# Substitutions in an antibody Fv against a Chloracidobacterium response regulator

The target is a Chloracidobacterium response regulator containing CheY-like receiver, AAA-type ATPase and DNA-binding domains.

Target sequence, possibly covering a single domain: MGRLPNTPPRILVIDDNQDVLDLLRDELTAEGYEVETAADGLAGLRALKRSKPDLVIIDIMMPHISGPAVMTLIGEKEHYRELRDVPMIIISAQSNIEYVREEGLPLGESDYLIKPIDFDRLHQLIRQKLAQPRTETPSQPDAAQTAGV

Starting Fv, numbered sequentially along each chain (H: heavy, L: light; target residues carry no prefix): VH: DVQLQESGPSLVKPSQTLSLTCSVTGDSIDDDAWSWIRKFPGNRLEYMGYVIEEGFSKYNPSLKSRISITRDTSKNQYYLDLNSVTTEDTATYYCANLYQNYWGQGTLVTVSA VL: DIVLTQSPATLSVTPGNSVSLSCRASQSVDNKLHWYQQKSHESPRLLIKAASTLMSGIPSRFSGSGSGTDFTLSINSVETEDFGMYFCQQDYKFPATFGGGTKLEIK

A model of the two together, with the target as the first chain:
């Protein structure tokens, strides 16, 4: 089935496990998405600044800059303001969910998946997130929609 | 070729603020995470914290109220401020980027009356 | 904080022999366990990342194994340049923590 508008949605996957990156790239590409991968939080932040994706899938536990740290940075810093309406799905081992809550991030059940990944559920969440209205009050002037540097 | 170099005082009196500078050459500090790590007498290493953007830093809870890590991209430097030091803060202080595996040579700071 | 316990504290070895150094974590760190070497008056040198990935430029006589809570650094046929301190480090849960170290010394 074709996507509207005329380009497939772009998904950024951030995880330090190469097997997970490979698995998600294969699965999501087969579903018709454009997929970019980043092997750590820093690479993920760089990818976000380079080009705004339509959705982010992010792991919690990554060396140095964790998933929660990436999400907090995007939510708090003016430099990332244009990325705050990008929906995110967290992928996590069960044992790591309490760590995210301890970091103070508000999470609902539609915000994460527990490993091992249920791909039917993943695709459902992606479609749900991409269908949600963003802050799309009348089209903003192009200067207000600044791409990352 | 990236180099990290610590600079600052080698002697600080108790209750004062320890202030160190890490000068980075060979790469920009922008869009990266920069850390401070210290090694106490007896070879115990402690991760102190990192900075990745102006005003976004994360600190070891053991140091939470005493530590500040900041950066200045125009000088390509980042900084450690540790206030209210005691003799227990005597250590060799390293600036480091653990993601890129960069380490400074370390600078010994002694806290003594 | 996650505590890393290294054993033995000191390991005496004759060059040419093989050794294993242990690191035990107080809770699972998955594979987020790294090994460093530090010689006198030098900064730490990363040998192994993610439990078993040998860093570029590190001799193949070094290897790492383990996951979860129990990790091993192995050195086959120790050379005189290998003497010094060895630390494990985890970055599974902030803050990163280091083990107390194993001193590898000539027998």
């Amino acid at each position: 089935m074709g996507r509207l508008p005329n380009t497939p949605p772009r998904i950024l996957v951030i995880d330090d496990n190469q097997d997970v990156l490979d698995l998600l790239r294969d699965e999501l590409t087969a579903e018709g998405y454009e997929v970019e991968t980043a092997a750590d939080g820093l690479a993920g932040l760089r990818a976000l600044k380079r080009s705004k994706p339509d959705l982010v899938i992010i792991d919690i536990m990554m060396p140095h800059i964790s998933g929660p740290a990436v999400m907090t940075l995007i939510g708090e810093k003016e430099h990332y303001r244009e990325l705050r309406d990008v929906p995110m799905i967290i992928i996590s081992a069960q044992s790591n969910i309490e760590y995210v809550r301890e970091e103070g991030l508000p999470l609902g059940e539609s915000d994460y998946l527990i490993k091992p990944i249920d791909f039917d559920r993943l695709h459902q969440l992606i479609r749900q997130k991409l269908a949600q209205p963003r802050t799309e009050t009348p089209s903003q002037p192009d200067a207000a929609q600044t791409a990352g540097v | 070729d990236v180099q990290l170099q610590e600079s600052g005082p080698s002697l600080v009196k108790p209750s004062q603020t320890l202030s160190l500078t890490c000068s980075v050459t060979g790469d920009s500090i922008d869009d990266d995470a920069w850390s401070w790590i210290r090694k106490f007498p007896g070879n115990r290493l402690e991760y102190m914290g990192y900075v990745i953007e102006e005003g976004f830093s994360k600190y070891n809870p053991s140091l939470k109220s005493r530590i500040s890590i900041t950066r200045d991209t125009s000088k390509n430097q980042y900084y450690l401020d540790l206030n209210s030091v005691t003799t227990e803060d005597t250590a060799t202080y390293y600036c480091a980027n653990l993601y890129q595996n960069y380490w400074g040579q370390g600078t010994l700071v002694t806290v003594s009356a | 904080d996650i505590v890393l316990t290294q054993s033995p504290a000191t390991l005496s070895v004759t060059p040419g022999n093989s050794v294993s150094l242990s690191c035990r974590a107080s809770q699972s760190v998955d594979n987020k366990l790294h090994w460093y070497q530090q010689k006198s008056h030098e900064s730490p040198r990363l040998l192994i990342k993610a439990a078993s990935t040998l860093m570029s430029g590190i001799p193949s006589r070094f290897s790492g194994s383990g996951s979860g809570t129990d990790f091993t650094l192995s050195i086959n046929s120790v050379e005189t340049e290998d003497f010094g301190m060895y630390f494990c480090q985890q970055d599974y849960k902030f803050p990163a923590t280091f083990g107390g170290g194993t001193k590898l010394e000539i027998k």

All structures and binding outcomes here were computed, not measured.

## CDR-H3 and the Asp40 patch

The first substitution was H:Y99R. The tyrosine lay against Asp40, Leu42 and His64, hydrogen-bonding to Asp40 and, through a backbone contact, to His64. The variant was predicted to be strongly affinity-enhancing and became the baseline. Arginine rested against the same residues and formed a salt bridge with Asp40. That charge pairing probably outweighed both the lost backbone bond and the like charge of nearby Arg46.

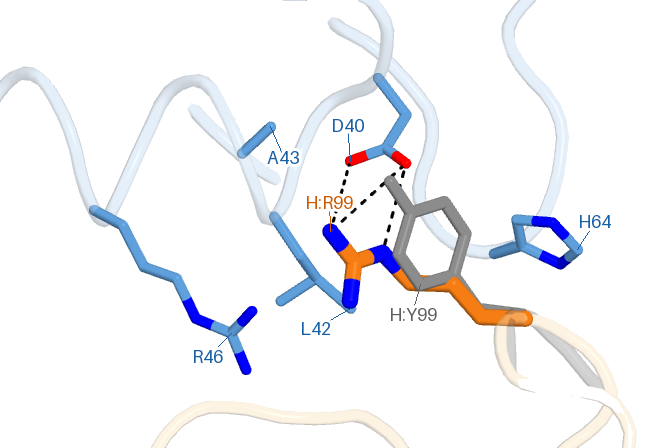
H:Y99R beside Asp40, Leu42, Arg46 and His64, with the old side chain gray, the new one orange and target residues blue. Each close-up shows one of several predicted models, with close polar atoms joined by dashes; the discussion ignores those that don't recur across predictions.

## The helix around Leu73 and the Met61 loop

H:F56K replaced a CDR-H2 ring that sat against Thr72, Leu73 and Lys77. Once it was introduced, the predicted interaction weakened sharply, and the baseline stood. The Fv could no longer be placed reliably on the target. A flexible cation is presumably a poor substitute for an aromatic face on this helix, especially beside Lys77.

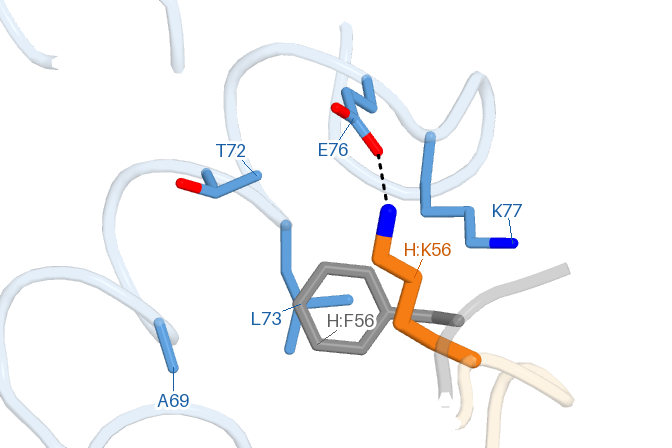
H:F56K with Thr72, Leu73 and Lys77 of the target.

In CDR-L3, L:Y92V shortened a side chain resting on Met61. The variant was expected to associate less readily than the baseline and was dropped. Valine still reached Met61, but H:Glu53 lost touch with Leu73 and Lys77. The broader tyrosine may cover the methionine better and help set the angle of the whole Fv.

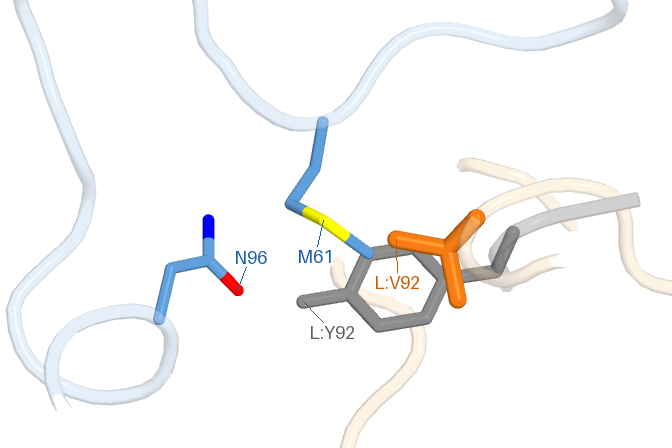
L:Y92V with the target's Met61 and Asn96.

## The rim and its charged residues

H:D30E lengthened a CDR-H1 acid that had no stable contact with the target. It was predicted to enhance affinity and was carried forward. The glutamate made no lasting contact either, but its surroundings changed. H:Tyr50 met Ile65, H:Ile52 met Leu73, and H:Glu53 left Leu73, Lys77 and His79 for a salt bridge with Lys49. The benefit was probably indirect, perhaps through a small reseating of the heavy-chain loops.

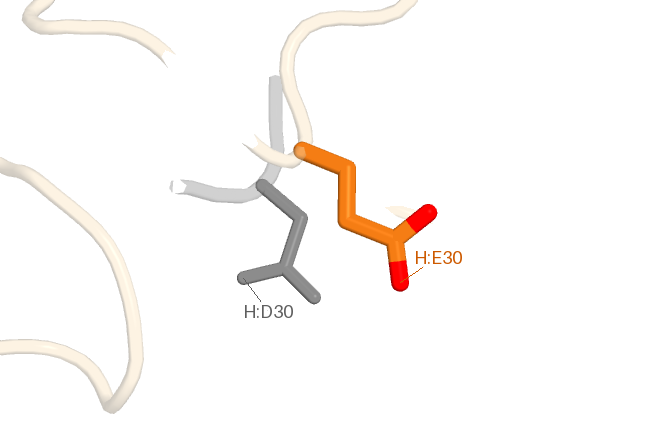
H:D30E, with no target residue near enough to be drawn.

H:K58H altered the CDR-H2 lysine that paired with Glu103. With histidine there, the modelled interaction weakened, so lysine stayed. Histidine found no steady partner, and the salt bridge from L:Lys93 to Glu102 also disappeared. Being shorter and mostly neutral, it probably could not serve this acidic stretch of helix.

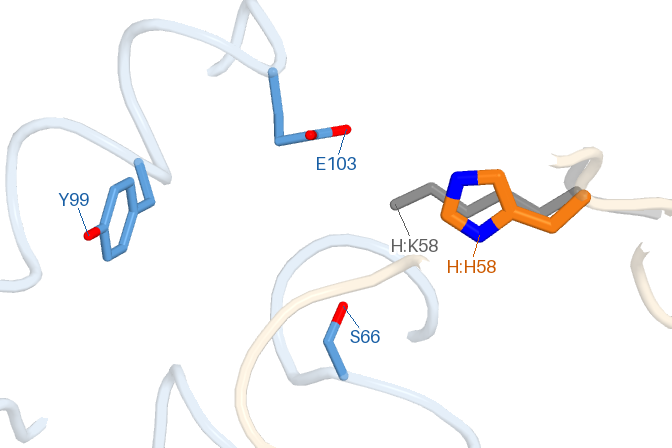
H:K58H with Ser66, Tyr99 and Glu103 of the target.

L:M55E put a charge at a CDR-L2 position that had no regular target contact. The variant was predicted to associate about as readily as the baseline and was not adopted. Glutamate likewise stayed clear of the target. The bridge from L:Lys93 to Glu102 was again lost, here at no evident cost, suggesting that it was dispensable.

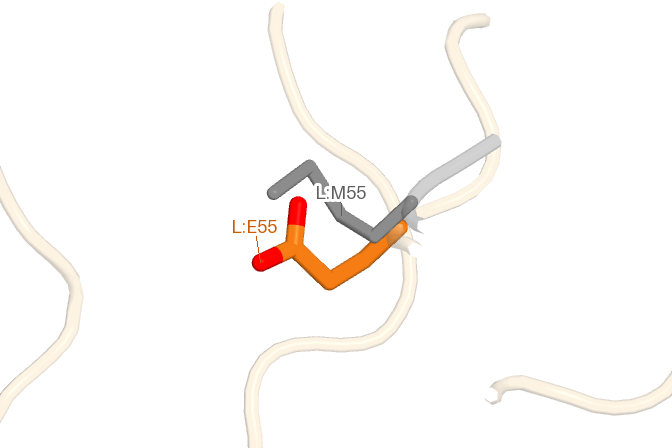
L:M55E, with no target residue within drawing range.

## CDR-H1 and the loops from Asp16 to Ile65

H:D32L replaced an aspartate that only grazed Leu42 and Arg46 in the baseline. It was predicted to lower affinity severely and was discarded. No dependable binding geometry emerged. The aspartate had paired with Arg46 in the starting design, so its charge may still have mattered, or its small polar side chain may have supported the loop's shape.

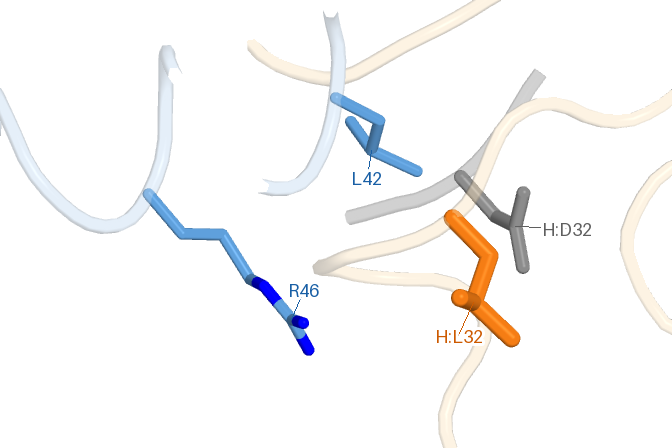
H:D32L beside the target's Leu42 and Arg46.

L:K32R exchanged cations in CDR-L1, where lysine formed a salt bridge with Asp16 and leaned on Pro63. The computed interaction weakened, leaving the baseline unchanged. Arginine kept those contacts and added a hydrogen bond to the Met61 backbone. Across the interface, however, H:Ile52 lost Leu73, H:Glu53 traded Lys49 for His79, and H:Glu54 no longer lay against Lys77. Accommodating the larger group may have tilted the Fv at the heavy chain's expense.

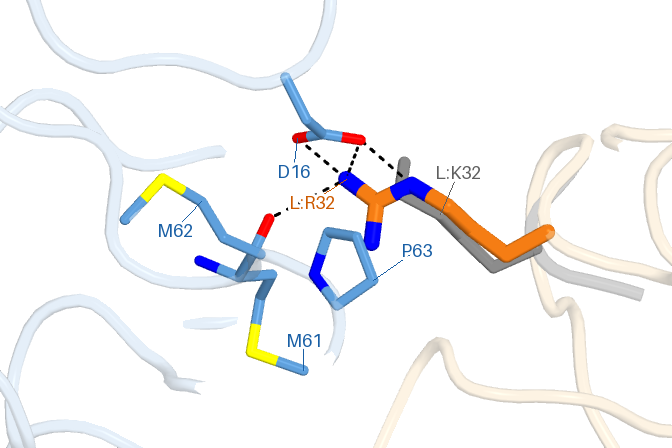
L:K32R with Asp16, Met61 and Pro63 of the target.

H:A33V enlarged a CDR-H1 residue that just brushed Leu42 and Ile65. This variant was expected to associate more readily and became the new baseline. Valine settled against Ile65, while H:Tyr50 gave up its contact there. The added methyl groups probably filled spare room on a hydrophobic surface.

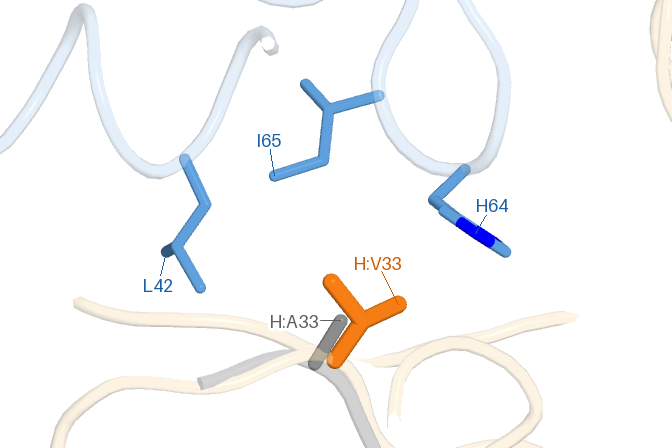
H:A33V with the target's Leu42, His64 and Ile65.

## CDR-H2 between Lys49 and Tyr80

H:F56L returned to the phenylalanine lying across Thr72, Leu73 and Lys77. The substitution was predicted to lower affinity markedly and was not kept. Leucine reached Leu73 and Lys77 but missed Thr72, and packing loosened between H:Glu53 and Tyr80 and between H:Glu54 and Lys77. Taken with the lysine variant, this suggested that the site needs the breadth of a ring as well as hydrophobicity.

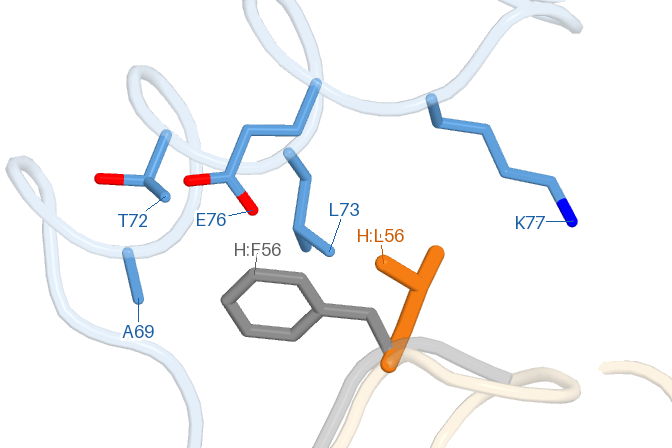
H:F56L against Thr72, Leu73 and Lys77 of the target.

H:I52T changed the residue that spanned Ile65 and Leu73. Once threonine was in place, the modelled interaction weakened greatly, and isoleucine was retained. Threonine hardly reached either partner, and H:Glu54 took over Tyr80 from H:Glu53 while losing its backbone hydrogen bond with Lys77. A smaller, more polar residue probably left this hydrophobic patch poorly covered.

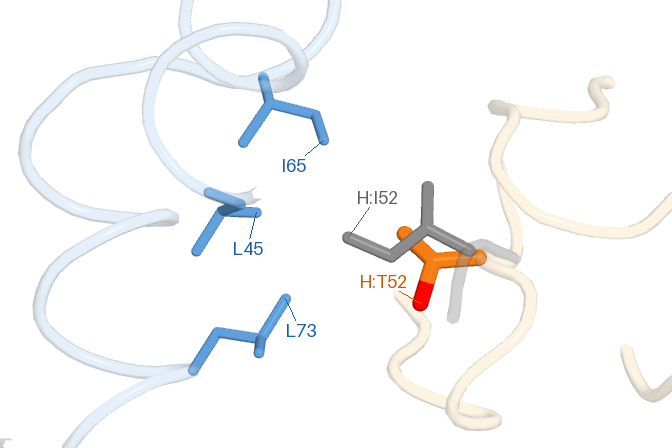
H:I52T with the target's Leu45, Ile65 and Leu73.

H:E53M removed a glutamate that formed a salt bridge with Lys49 and both hydrogen-bonded to and rested against Tyr80. The variant was predicted to bind about as well as the baseline, which stayed in place. Methionine turned to Leu45, and H:Glu54 moved against Tyr80. The new packing apparently compensated for the lost polar contacts.

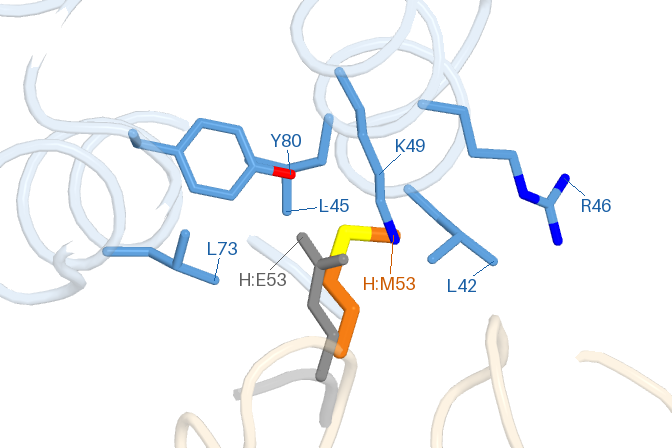
H:E53M among Leu45, Lys49, Leu73 and Tyr80 of the target.

## Side chains and backbone in the heavy-chain loops

H:D32Y put a ring in place of the aspartate, which by then only skimmed Leu42. It was predicted to be strongly affinity-lowering and was set aside. Tyrosine made only glancing contact with Leu42 and Arg46, and H:Glu53 no longer rested on Tyr80. Like leucine, it removed the charge and added bulk, so the two effects could not be separated.

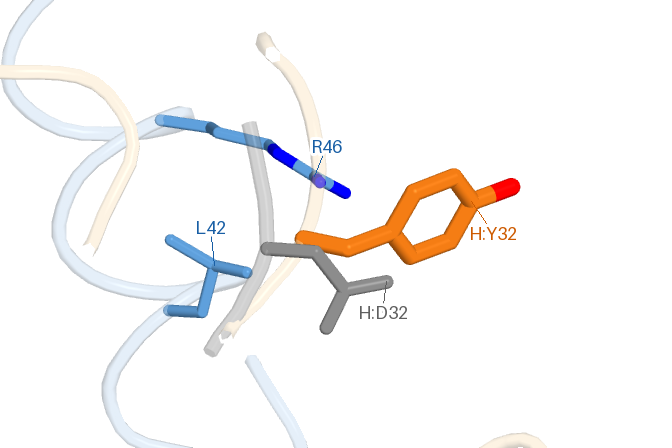
H:D32Y next to the target's Leu42 and Arg46.

H:L98G stripped the side chain from a CDR-H3 residue in marginal contact with His64. The predicted interaction weakened drastically, so leucine remained. Glycine made a backbone hydrogen bond with His64, while H:Glu53 shifted from Lys49 and Tyr80 to Leu73 and His79. The local contacts did not explain so large a loss. Leucine may brace the loop carrying H:Arg99, which glycine would leave more flexible.

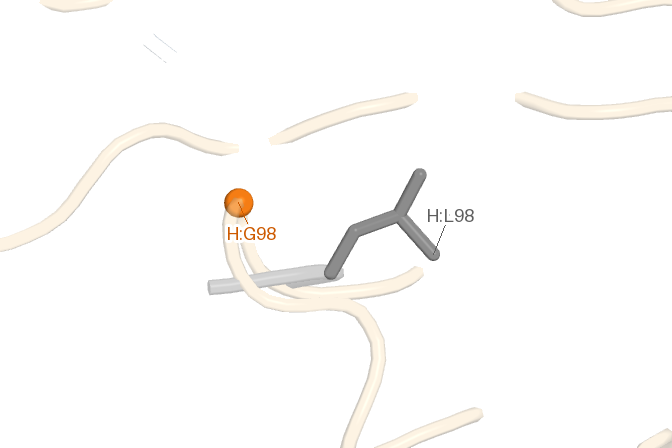
H:L98G, with the old binder laid onto the new pose and no target residue close enough to be drawn.

H:G55A added a methyl group in CDR-H2, where glycine scarcely met Lys77. The variant was expected to associate less readily than the baseline and was not taken further. The backbone hydrogen bond with Lys77 passed from H:Glu54 to H:Ala55. Glycine may permit a turn geometry that alanine strains.

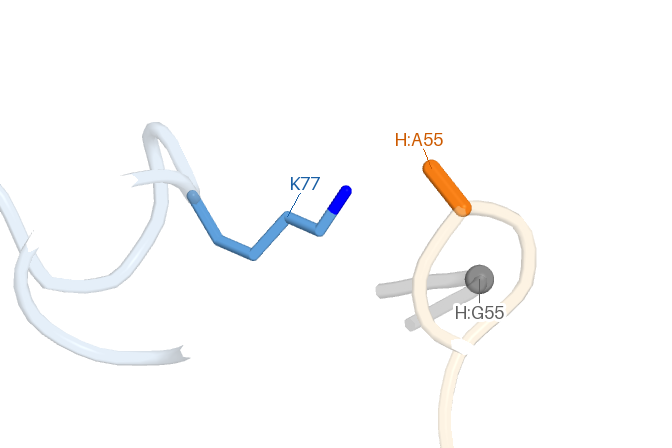
H:G55A beside the target's Lys77.

## What this target wants from a binder

The best design combined H:Y99R, H:D30E and H:A33V. It was predicted to bind far better than the starting Fv, with a confidently modelled interface.

Final sequence: VH: DVQLQESGPSLVKPSQTLSLTCSVTGDSIEDDVWSWIRKFPGNRLEYMGYVIEEGFSKYNPSLKSRISITRDTSKNQYYLDLNSVTTEDTATYYCANLRQNYWGQGTLVTVSA VL: DIVLTQSPATLSVTPGNSVSLSCRASQSVDNKLHWYQQKSHESPRLLIKAASTLMSGIPSRFSGSGSGTDFTLSINSVETEDFGMYFCQQDYKFPATFGGGTKLEIK

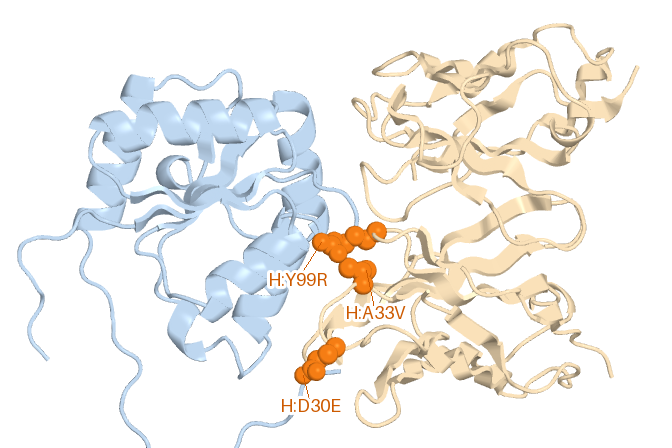
The whole final complex, with the target pale blue, the binder pale orange and side chains that differ from the start as orange spheres.

The predictions favored a hydrophobic center, with H:Val33 on Ile65, H:Ile52 across Ile65 and Leu73, and the ring of H:Phe56 over Thr72, Leu73 and Lys77. On the light-chain side, tyrosine at L:92 was preferred to valine against Met61.

Around that center, they favored cations facing the target's acids: H:Arg99 at Asp40, H:Lys58 at Glu103, and lysine rather than arginine at L:32 for Asp16. The basic patch of Arg46 and Lys49 was met by H:Asp31, which was never varied, and by H:Glu53, where methionine served about equally well. L:55 also tolerated the change tried there.

Several residues with little direct contact mattered too, and the predictions favored H:Glu30, H:Asp32, H:Gly55 and H:Leu98. They argued most strongly against shrinking H:52, losing the ring at H:56, placing a bulky neutral residue at H:32, or reducing H:98 to glycine. An extra hydrogen bond was no guarantee of better predicted binding when contacts elsewhere gave way.